An arginine lies amid the binding site on the target, the gamma subunit of a bacterial sarcosine oxidase. The surface around it includes a loop phenylalanine, several other charged residues and a hydrophobic patch formed by strands. The binder is a 70-residue helical miniprotein that meets this surface mainly through its first and fourth helices.

Target sequence: MARSARARRCACTIWGRASPRASRSCRSSTPRERAFMVEPSEWPAPIEAAGLAVRMEEGMQAATLRYFEPGGAFAAAVREASGAALPQPLEAAQSADGQLTLAWCSPTETLLLTPSAERLAQLEARLASAPDGCLVNLSGGLEVLRVTGERLAELLSCLGGTASVPRPGEARRSRVADVPVLALSVRPGEALLLVDRAYAEHLMGWIRETLLDFEGA

Starting binder: MHYDFFFQLTAEKFFKDDKALEIIDDAIEKNGGKPLSREEADKVASKQGFTPEQKKHFAIFLYTASLVVQ

This is the structural model for those sequences.
């Protein structure tokens, strides 16, 4: 089947039709249960093509911060424990020491990423008794894709629309190749895509196919 | 989908019971699909036979879920 000029640059629709049926089952039978069946030892190979690099981040730790009020007692506890403030709406930022990335998800939820399991464990312990909120360790249940290169906005626009492309300092909920993600950026030329572990290998495959079309253009 | 994968993963991590999402769905449905207040979420959590720690986490979880459903 010949791809249109737009689909040739995007190449996104072919793959989207192959995946969605797995998620039509009842709510208790979610892709999340299947995520624990995907082993890290079968890590998809990094992609380098069309001036872009895409890789799954090995060892990245993730947690969510959930709270009643973004400006309340829990927010103060987070600042005291981590040295970083909860982000403002649609913002993503790193802590001063570069070890923590915080990304806004909603008025009551912030994503936290760190390459340091020790740092996450320390935050877990310090926030265990914090009022009006909690930290939940999500490591092992999601994957982080790092996208780098000058054409990253073009790639993400092709797969998920221009409104879903994060500028530096932004966090956006979006769909990339019809996969729900949290997309964030803390510096130019780089974005992180947080995705359910069950879909990570599929998403990498779709990106790989899309980038073949980018080179053909 | 009702809930994003962060929420679903969080629920499974906090609760060893597969019923947590069903309880949350039921509570929101009984509230007419509208957001719960903090007090309403606390009241639902108090009925579940949770430990004090579980109760706190569940109340926050239900509250936050009710704000983003739909």
């Amino acid at each position: 089947m010949a791809r249109s000029a737009r689909a040739r640059r995007c190449a996104c629709t072919i793959w989207g039709r192959a995946s969605p049926r797995a998620s039509r089952s009842c709510r208790s039978s979610t892709p999340r249960e299947r995520a624990f069946m995907v082993e890290p030892s079968e890590w998809p190979a990094p992609i380098e093509a069309a001036g872009l690099a895409v890789r799954m981040e090995e060892g990245m730790q993730a947690a969510t911060l959930r709270y009643f009020e973004p400006g309340g007692a829990f927010a103060a506890a987070v600042r005291e424990a981590s040295g970083a403030a909860l982000p403002q709406p649609l913002e993503a930022a790193q802590s001063a020491d570069g070890q923590l990335t915080l990304a806004w998800c909603s008025p009551t939820e912030t994503l936290l990423l760190t390459p340091s399991a020790e740092r996450l464990a320390q935050l877990e312990a310090r926030l265990a008794s914090a009022p009006d909120g909690c930290l939940v360790n999500l490591s092992g249940g999601l994957e982080v894709l790092r996208v780098t290169g000058e054409r990253l906005a073009e790639l993400l626009s092709c797969l998920g629309g221009t409104a879903s492309v994060p500028r530096p300092g932004e966090a956006r909920r979006s769909r990339v190749a019809d996969v729900p993600v949290l997309a964030l950026s803390v510096r130019p030329g780089e974005a992180l895509l947080l995705v359910d572990r069950a879909y990570a290998e599929h998403l990498m495959g779709w990106i790989r196919e899309t980038l073949l079309d980018f080179e053909g253009a | 989908m009702h809930y994003d994968f962060f929420f679903q993963l969080t629920a499974e991590k906090f609760f060893k019971d597969d019923k947590a999402l069903e309880i949350i769905d039921d509570a929101i449905e009984k509230n007419g699909g509208k957001p719960l207040s903090r007090e309403e979420a606390d009241k639902v959590a108090s009925k579940q036979g949770f430990t004090p720690e579980q109760k706190k986490h569940f109340a926050i979880f239900l509250y936050t879920a009710s704000l983003v459903v739909q």

Every structure here is a prediction, and every binding outcome is inferred from those structures, with nothing measured. All substitutions are in the binder, and each design is built on and compared with the baseline, the best design so far.

## Design 1: position 60

Q: Does Ile60→Leu raise predicted binding?

A: It doesn't; predicted binding is flat. From helix 4, either side chain rests against target Arg66, Tyr67, Phe68 and Gly133. Leucine loses touch with target Cys134 as the binder shifts, but this surface seems to accept both isomers. The starting binder remains the baseline.

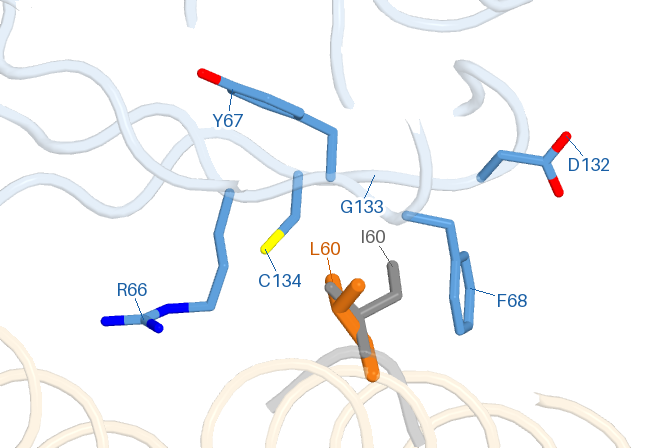
Ile60→Leu, with the old side chain in gray, the new one in orange, and target residues including Arg66, Phe68 and Cys134 in blue. The close-ups each come from a single predicted structure, whose polar contacts are dashed; the description keeps to bonds found in a majority of the models.

## Design 2: positions 2, 12, 38 and 57

Q: Is His2→Gln/Glu12→Val/Arg38→Asn/His57→Phe a help, a hindrance or neither for predicted binding?

A: A severe hindrance, and the set is dropped. In the baseline, binder Arg38 forms a salt bridge with target Asp132, and binder His57 touches target Cys134, while the other two positions make no lasting contact. The variant cannot be placed reliably on the target, so positions 38 and 57 are only suspects.

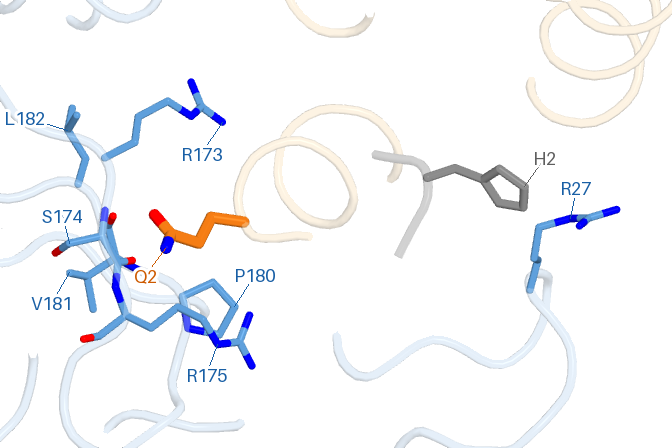
His2→Gln, overlaid on the baseline's pose, with target residues including Arg173, Pro180 and Leu182.

## Design 3: positions 13, 59, 67 and 68

Q: Does Lys13→Arg/Ala59→Leu/Leu67→Ile/Val68→Leu strengthen or weaken the modelled complex?

A: It does neither. Binder Arg13 hydrogen-bonds to the target backbone at Asn137 and Ser139, where lysine simply lay against Asn137. Binder Leu59 reaches target Phe68, which alanine only grazed, and the other two new residues have no stable partner. The added contacts bring no net gain, so the baseline stands.

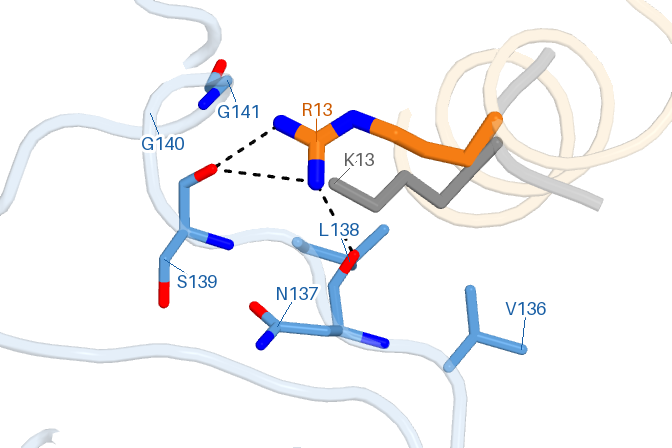
Lys13→Arg beside target Asn137, Leu138 and Ser139.

## Design 4: positions 2 and 60

Q: Is His2→Gln/Ile60→Val expected to raise binding?

A: No, predicted binding stays about level. Binder position 2 holds no steady contact either way. Valine, like leucine earlier, keeps the contacts of position 60 except target Cys134, suggesting some latitude in aliphatic size. Neither substitution is kept.

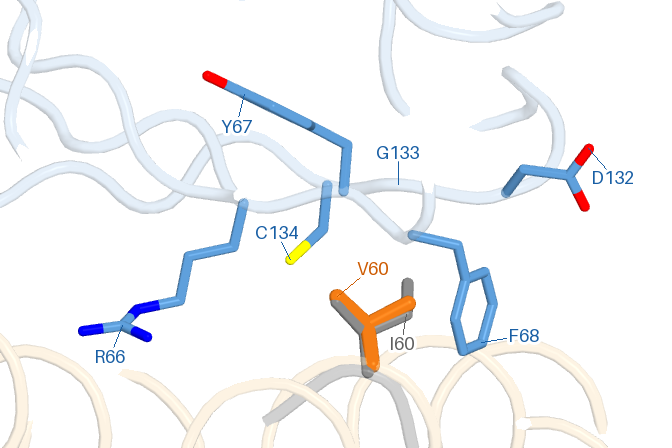
Ile60→Val with target Arg66, Tyr67, Phe68 and Gly133.

## Design 5: position 6

Q: What is your verdict on Phe6→Leu for predicted binding: help, hindrance or neither?

A: A help, and this becomes the baseline. The helix 1 phenylalanine touches target Cys105, Leu111, Leu142, Leu182 and Leu194, whereas leucine retains only Leu142 as the binder moves. Lost contacts do not explain a gain, though the smaller side chain may let the helix sit more comfortably on the hydrophobic patch.

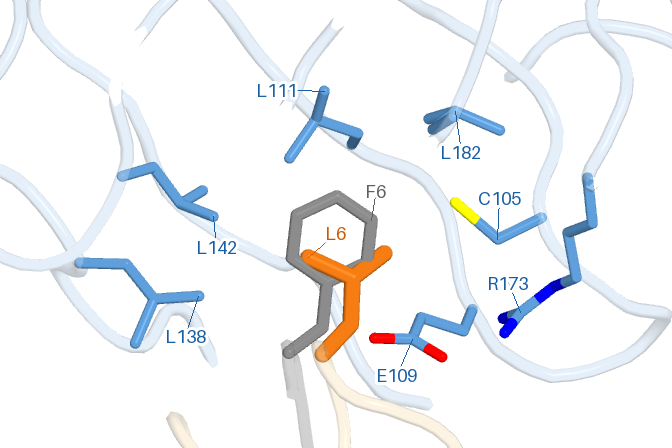
Phe6→Leu among target Cys105, Leu111, Leu142 and Leu182.

## Design 6: positions 9, 17, 38 and 61

Q: Is the modelled complex stronger or weaker with Leu9→Ile/Asp17→Asn/Arg38→Asn/Phe61→Trp?

A: Weaker, so the baseline is unchanged. Binder Asn38 gives up arginine's contacts with target Phe68 and Asp132. Binder Ile9 adds contacts with target Gly141 and Asp196, tryptophan still meets target Arg66, and position 17 stays off the interface. The missing salt bridge is a plausible cause, but it is not isolated here.

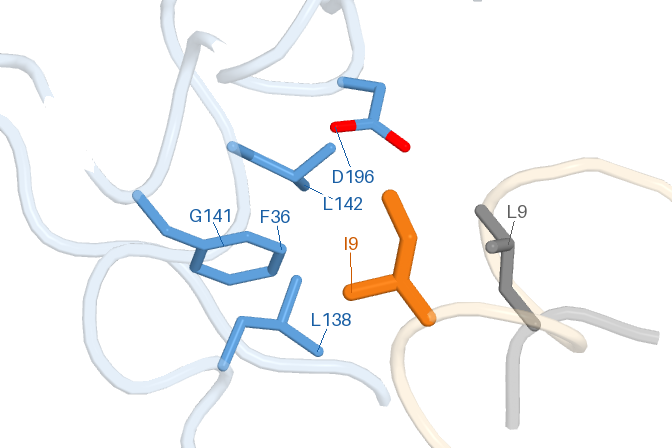
Leu9→Ile near target Gly141, Leu142 and Asp196.

## Design 7: position 64

Q: Does Thr64→Glu raise computed binding?

A: It doesn't; computed binding is much the same. On helix 4, a hydrogen bond to target Arg66 becomes a salt bridge, but the new carboxylate also lies near target Glu109. Attraction and repulsion may roughly cancel. The baseline keeps threonine.

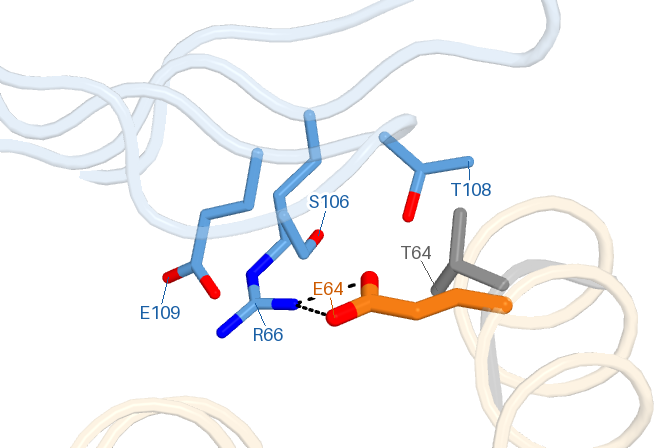
Thr64→Glu, with the old binder overlaid on the new pose, beside target Arg66, Thr108 and Glu109.

## Design 8: positions 5 and 61

Q: Does Phe5→Tyr/Phe61→Trp help predicted binding, hinder it or do neither?

A: It hinders, and the pair is discarded. Binder Tyr5 gains a hydrogen bond to the backbone of target Gly141 but loses phenylalanine's contacts with target Pro180, Val181, Leu194 and Val195. A hydroxyl may suit that greasy patch poorly. Binder Trp61, still against target Arg66, also appears in Design 6 and could share the blame.

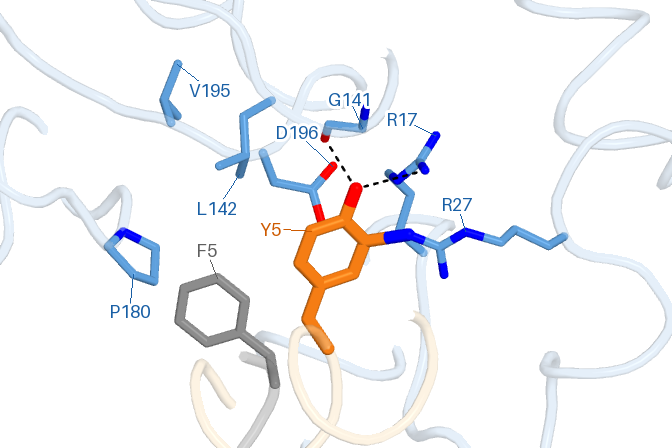
Phe5→Tyr with target Gly141, Leu142, Pro180 and Asp196.

## Design 9: position 9

Q: Does Leu9→Gln strengthen or weaken the predicted complex?

A: It does neither. Glutamine keeps leucine's contact with target Leu142, reaches Leu138, and hydrogen-bonds to target Asp196 and the Gly141 backbone. Those bonds may only repay the cost of taking an amide out of water. Leucine stays in helix 1.

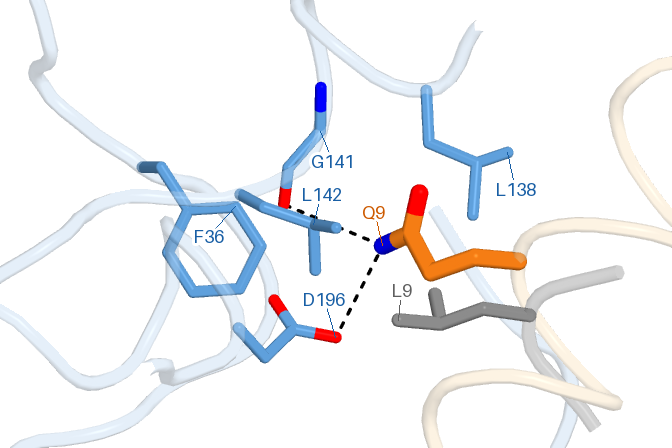
Leu9→Gln beside target Leu138, Gly141, Leu142 and Asp196.

## Design 10: position 38

Q: Would you say Arg38→Phe raises predicted binding?

A: It doesn't; it lowers it. From helix 3, phenylalanine still leans on target Phe68 but cannot replace the salt bridge to target Asp132. This lone substitution points to the value of the positive charge, consistent with both designs containing Asn38. Arginine is retained.

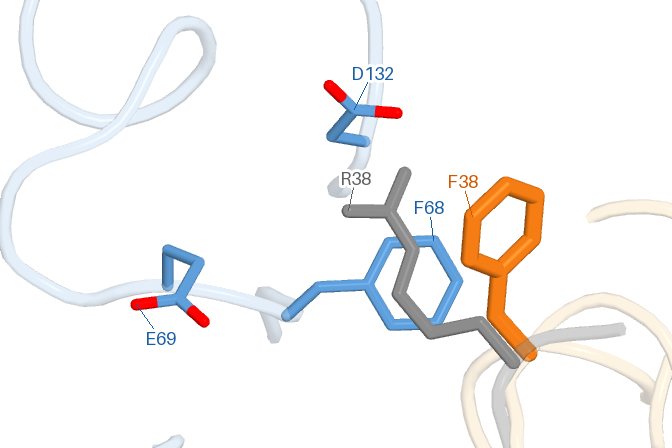
Arg38→Phe facing target Phe68, Glu69 and Asp132.

## Design 11: positions 59 and 64

Q: For computed binding, is Ala59→Lys/Thr64→Glu a help, a hindrance or neither?

A: Neither, really. Binder Lys59 makes fuller contact with target Phe68 than alanine does, and binder Glu64 again pairs with target Arg66 close to Glu109. As in Design 3, a longer residue at position 59 brings no evident benefit. The baseline holds.

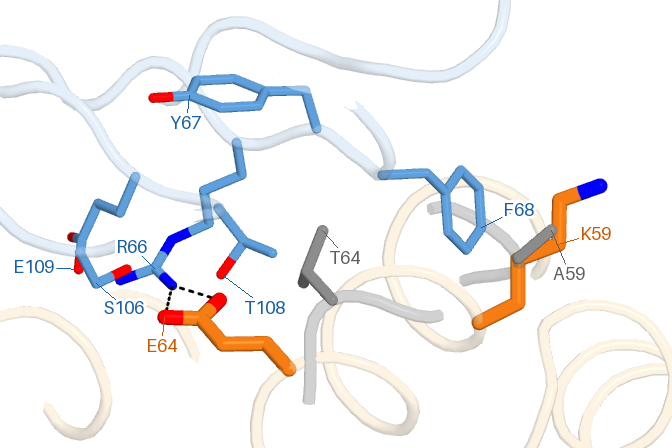
Ala59→Lys/Thr64→Glu with target Arg66, Phe68 and Glu109.

## Design 12: positions 60 and 64

Q: Does Ile60→Leu/Thr64→Glu tighten or loosen the modelled complex?

A: It does neither. Binder Leu60 keeps target Tyr67, Phe68 and Gly133 but lets go of Arg66 and Cys134, while glutamate brings the same mix of attraction and repulsion as before. Neutral separately, the substitutions are also neutral together, and this design is set aside.

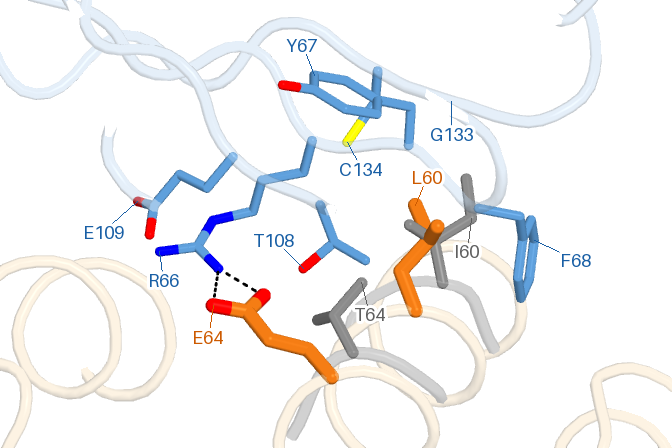
Ile60→Leu/Thr64→Glu alongside target Arg66, Phe68, Glu109 and Gly133.

## Design 13: position 4

Q: Does Asp4→Gln raise predicted binding?

A: No, it lowers it. In the loop before helix 1, aspartate forms a salt bridge with target Arg173, which glutamine merely touches. The bridge appears to be worth more than relief from the nearby negative charge of target Glu109. Aspartate stays.

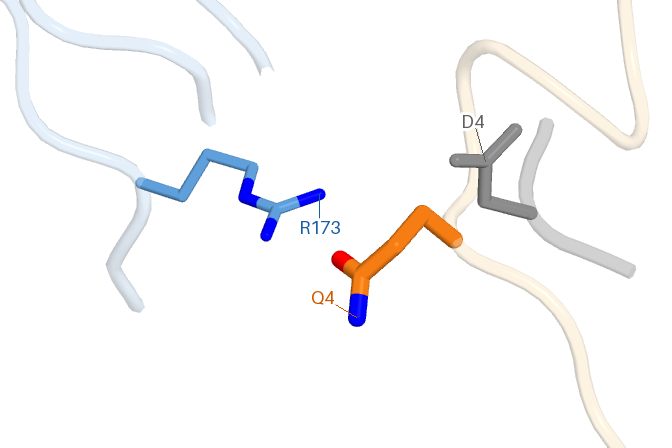
Asp4→Gln next to target Arg173.

## Design 14: positions 41, 60, 64 and 68

Q: What is your verdict on Ala41→Val/Ile60→Leu/Thr64→Glu/Val68→Trp: help, hindrance or neither for predicted binding?

A: A help, and all four enter the baseline. The binder shifts, with its Leu60 and Glu64 both engaging target Arg66 and its Tyr63 gaining target Thr108. Comparison with Design 12 implicates the additions at positions 41 and 68, singly or together, in this background. Yet binder Val41 only brushes target Phe68, and binder Trp68 has no lasting partner, so their contacts leave the gain unexplained.

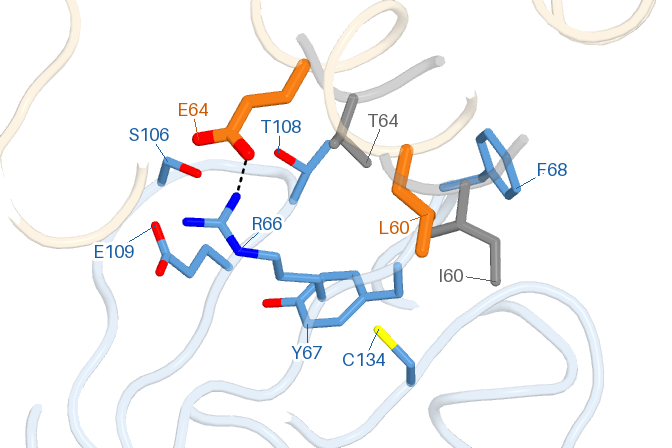
Ile60→Leu/Thr64→Glu with target Arg66, Tyr67, Phe68 and Thr108.

## Design 15: positions 2, 25, 26 and 60

Q: Does His2→Trp/Asp25→Trp/Asp26→Arg/Leu60→Ile strengthen or weaken the computed complex?

A: It weakens it, and nothing is carried forward. Binder Trp2 and Trp25 touch target Trp15 and Gly16 respectively, outside the main site. Binder Arg26 finds no partner, and isoleucine meets the same residues as leucine. The binder moves, but these contacts identify no culprit.

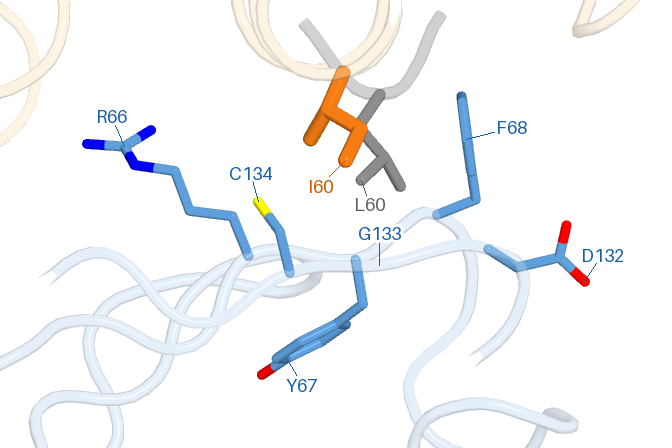
Leu60→Ile near target Arg66, Tyr67, Phe68 and Gly133.

## Design 16: positions 4, 25, 26 and 60

Q: Is Asp4→Asn/Asp25→Glu/Asp26→Glu/Leu60→Tyr expected to raise binding?

A: It isn't; predicted binding falls. Binder Asn4 hydrogen-bonds to target Glu109 but forfeits the Arg173 salt bridge. Binder Tyr60 leaves target Arg66 and bonds to the Gly133 backbone, which binder Lys56 releases. The helix 2 glutamates stay off the interface. The lost charge echoes Design 13, although tyrosine may contribute. The baseline stands.

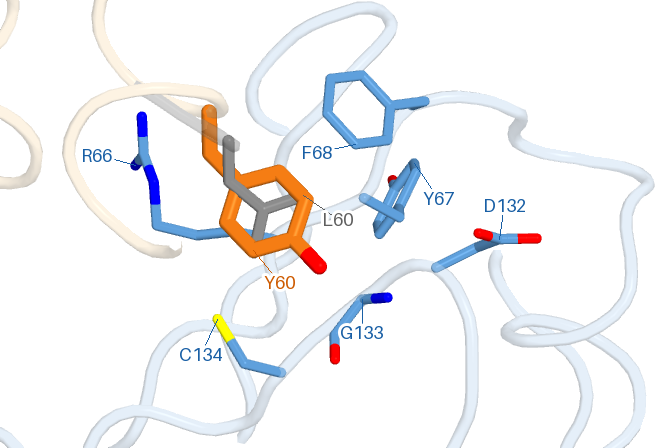
Leu60→Tyr beside target Phe68, Asp132, Gly133 and Cys134.

## Design 17: positions 16 and 61

Q: Is Lys16→Pro/Phe61→Leu a help, a hindrance or neither for predicted binding?

A: A help, and both are kept. Leucine lies against target Arg66 as phenylalanine did, while position 16 has no steady contact before or after. As the binder shifts, its Leu9 gains target Leu138 and its Lys13 loses target Val136. Proline may stiffen the loop after helix 1, or leucine may fit better beside the arginine; the effects cannot be separated.

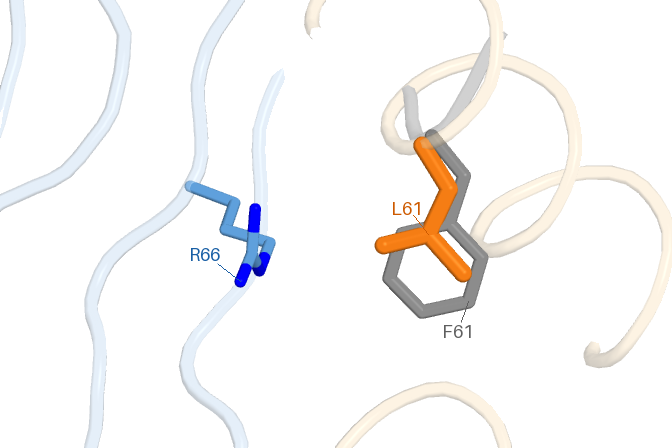
Phe61→Leu against target Arg66.

## What the target favors

Design 17 is the best overall, with far better predicted binding than the start and a confidently modelled interface. It carries Phe6→Leu/Lys16→Pro/Ala41→Val/Ile60→Leu/Phe61→Leu/Thr64→Glu/Val68→Trp.

Final binder: MHYDFLFQLTAEKFFPDDKALEIIDDAIEKNGGKPLSREEVDKVASKQGFTPEQKKHFALLLYEASLWVQ

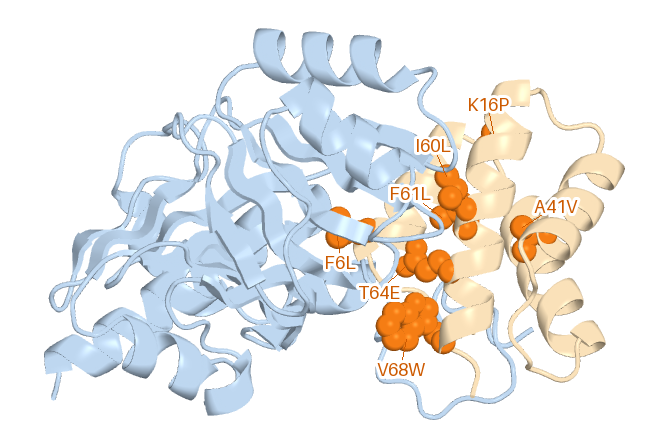
The whole final complex, with the target pale blue, the binder pale orange and side chains that differ from the start as orange spheres.

The predictions favor a hydrophobic contact surface supported by two salt bridges: binder Asp4 to target Arg173, and binder Arg38 to target Asp132. Every design that removes either charge fares worse.

On helix 1, they favor Phe5 and Leu6 against the patch around target Leu142 and Leu194, with Phe6→Leu the only gain traced to a single substitution. Binder position 9 accepts leucine or glutamine.

On helix 4, they favor an aliphatic residue at position 60, facing target Arg66, Tyr67 and Phe68. Threonine and glutamate serve about equally at binder position 64. Leucine at 61 belongs to an improved combination, as do binder Pro16, Val41 and Trp68, but none has individual credit.

Beyond losing either charge, the predictions caution against larger aromatic side chains: phenylalanine at binder position 6 and, less certainly, tyrosine at 5 or 60 and tryptophan at 61, which appear only alongside other substitutions. An extra hydrogen bond or contact is, by itself, little reason to expect tighter binding.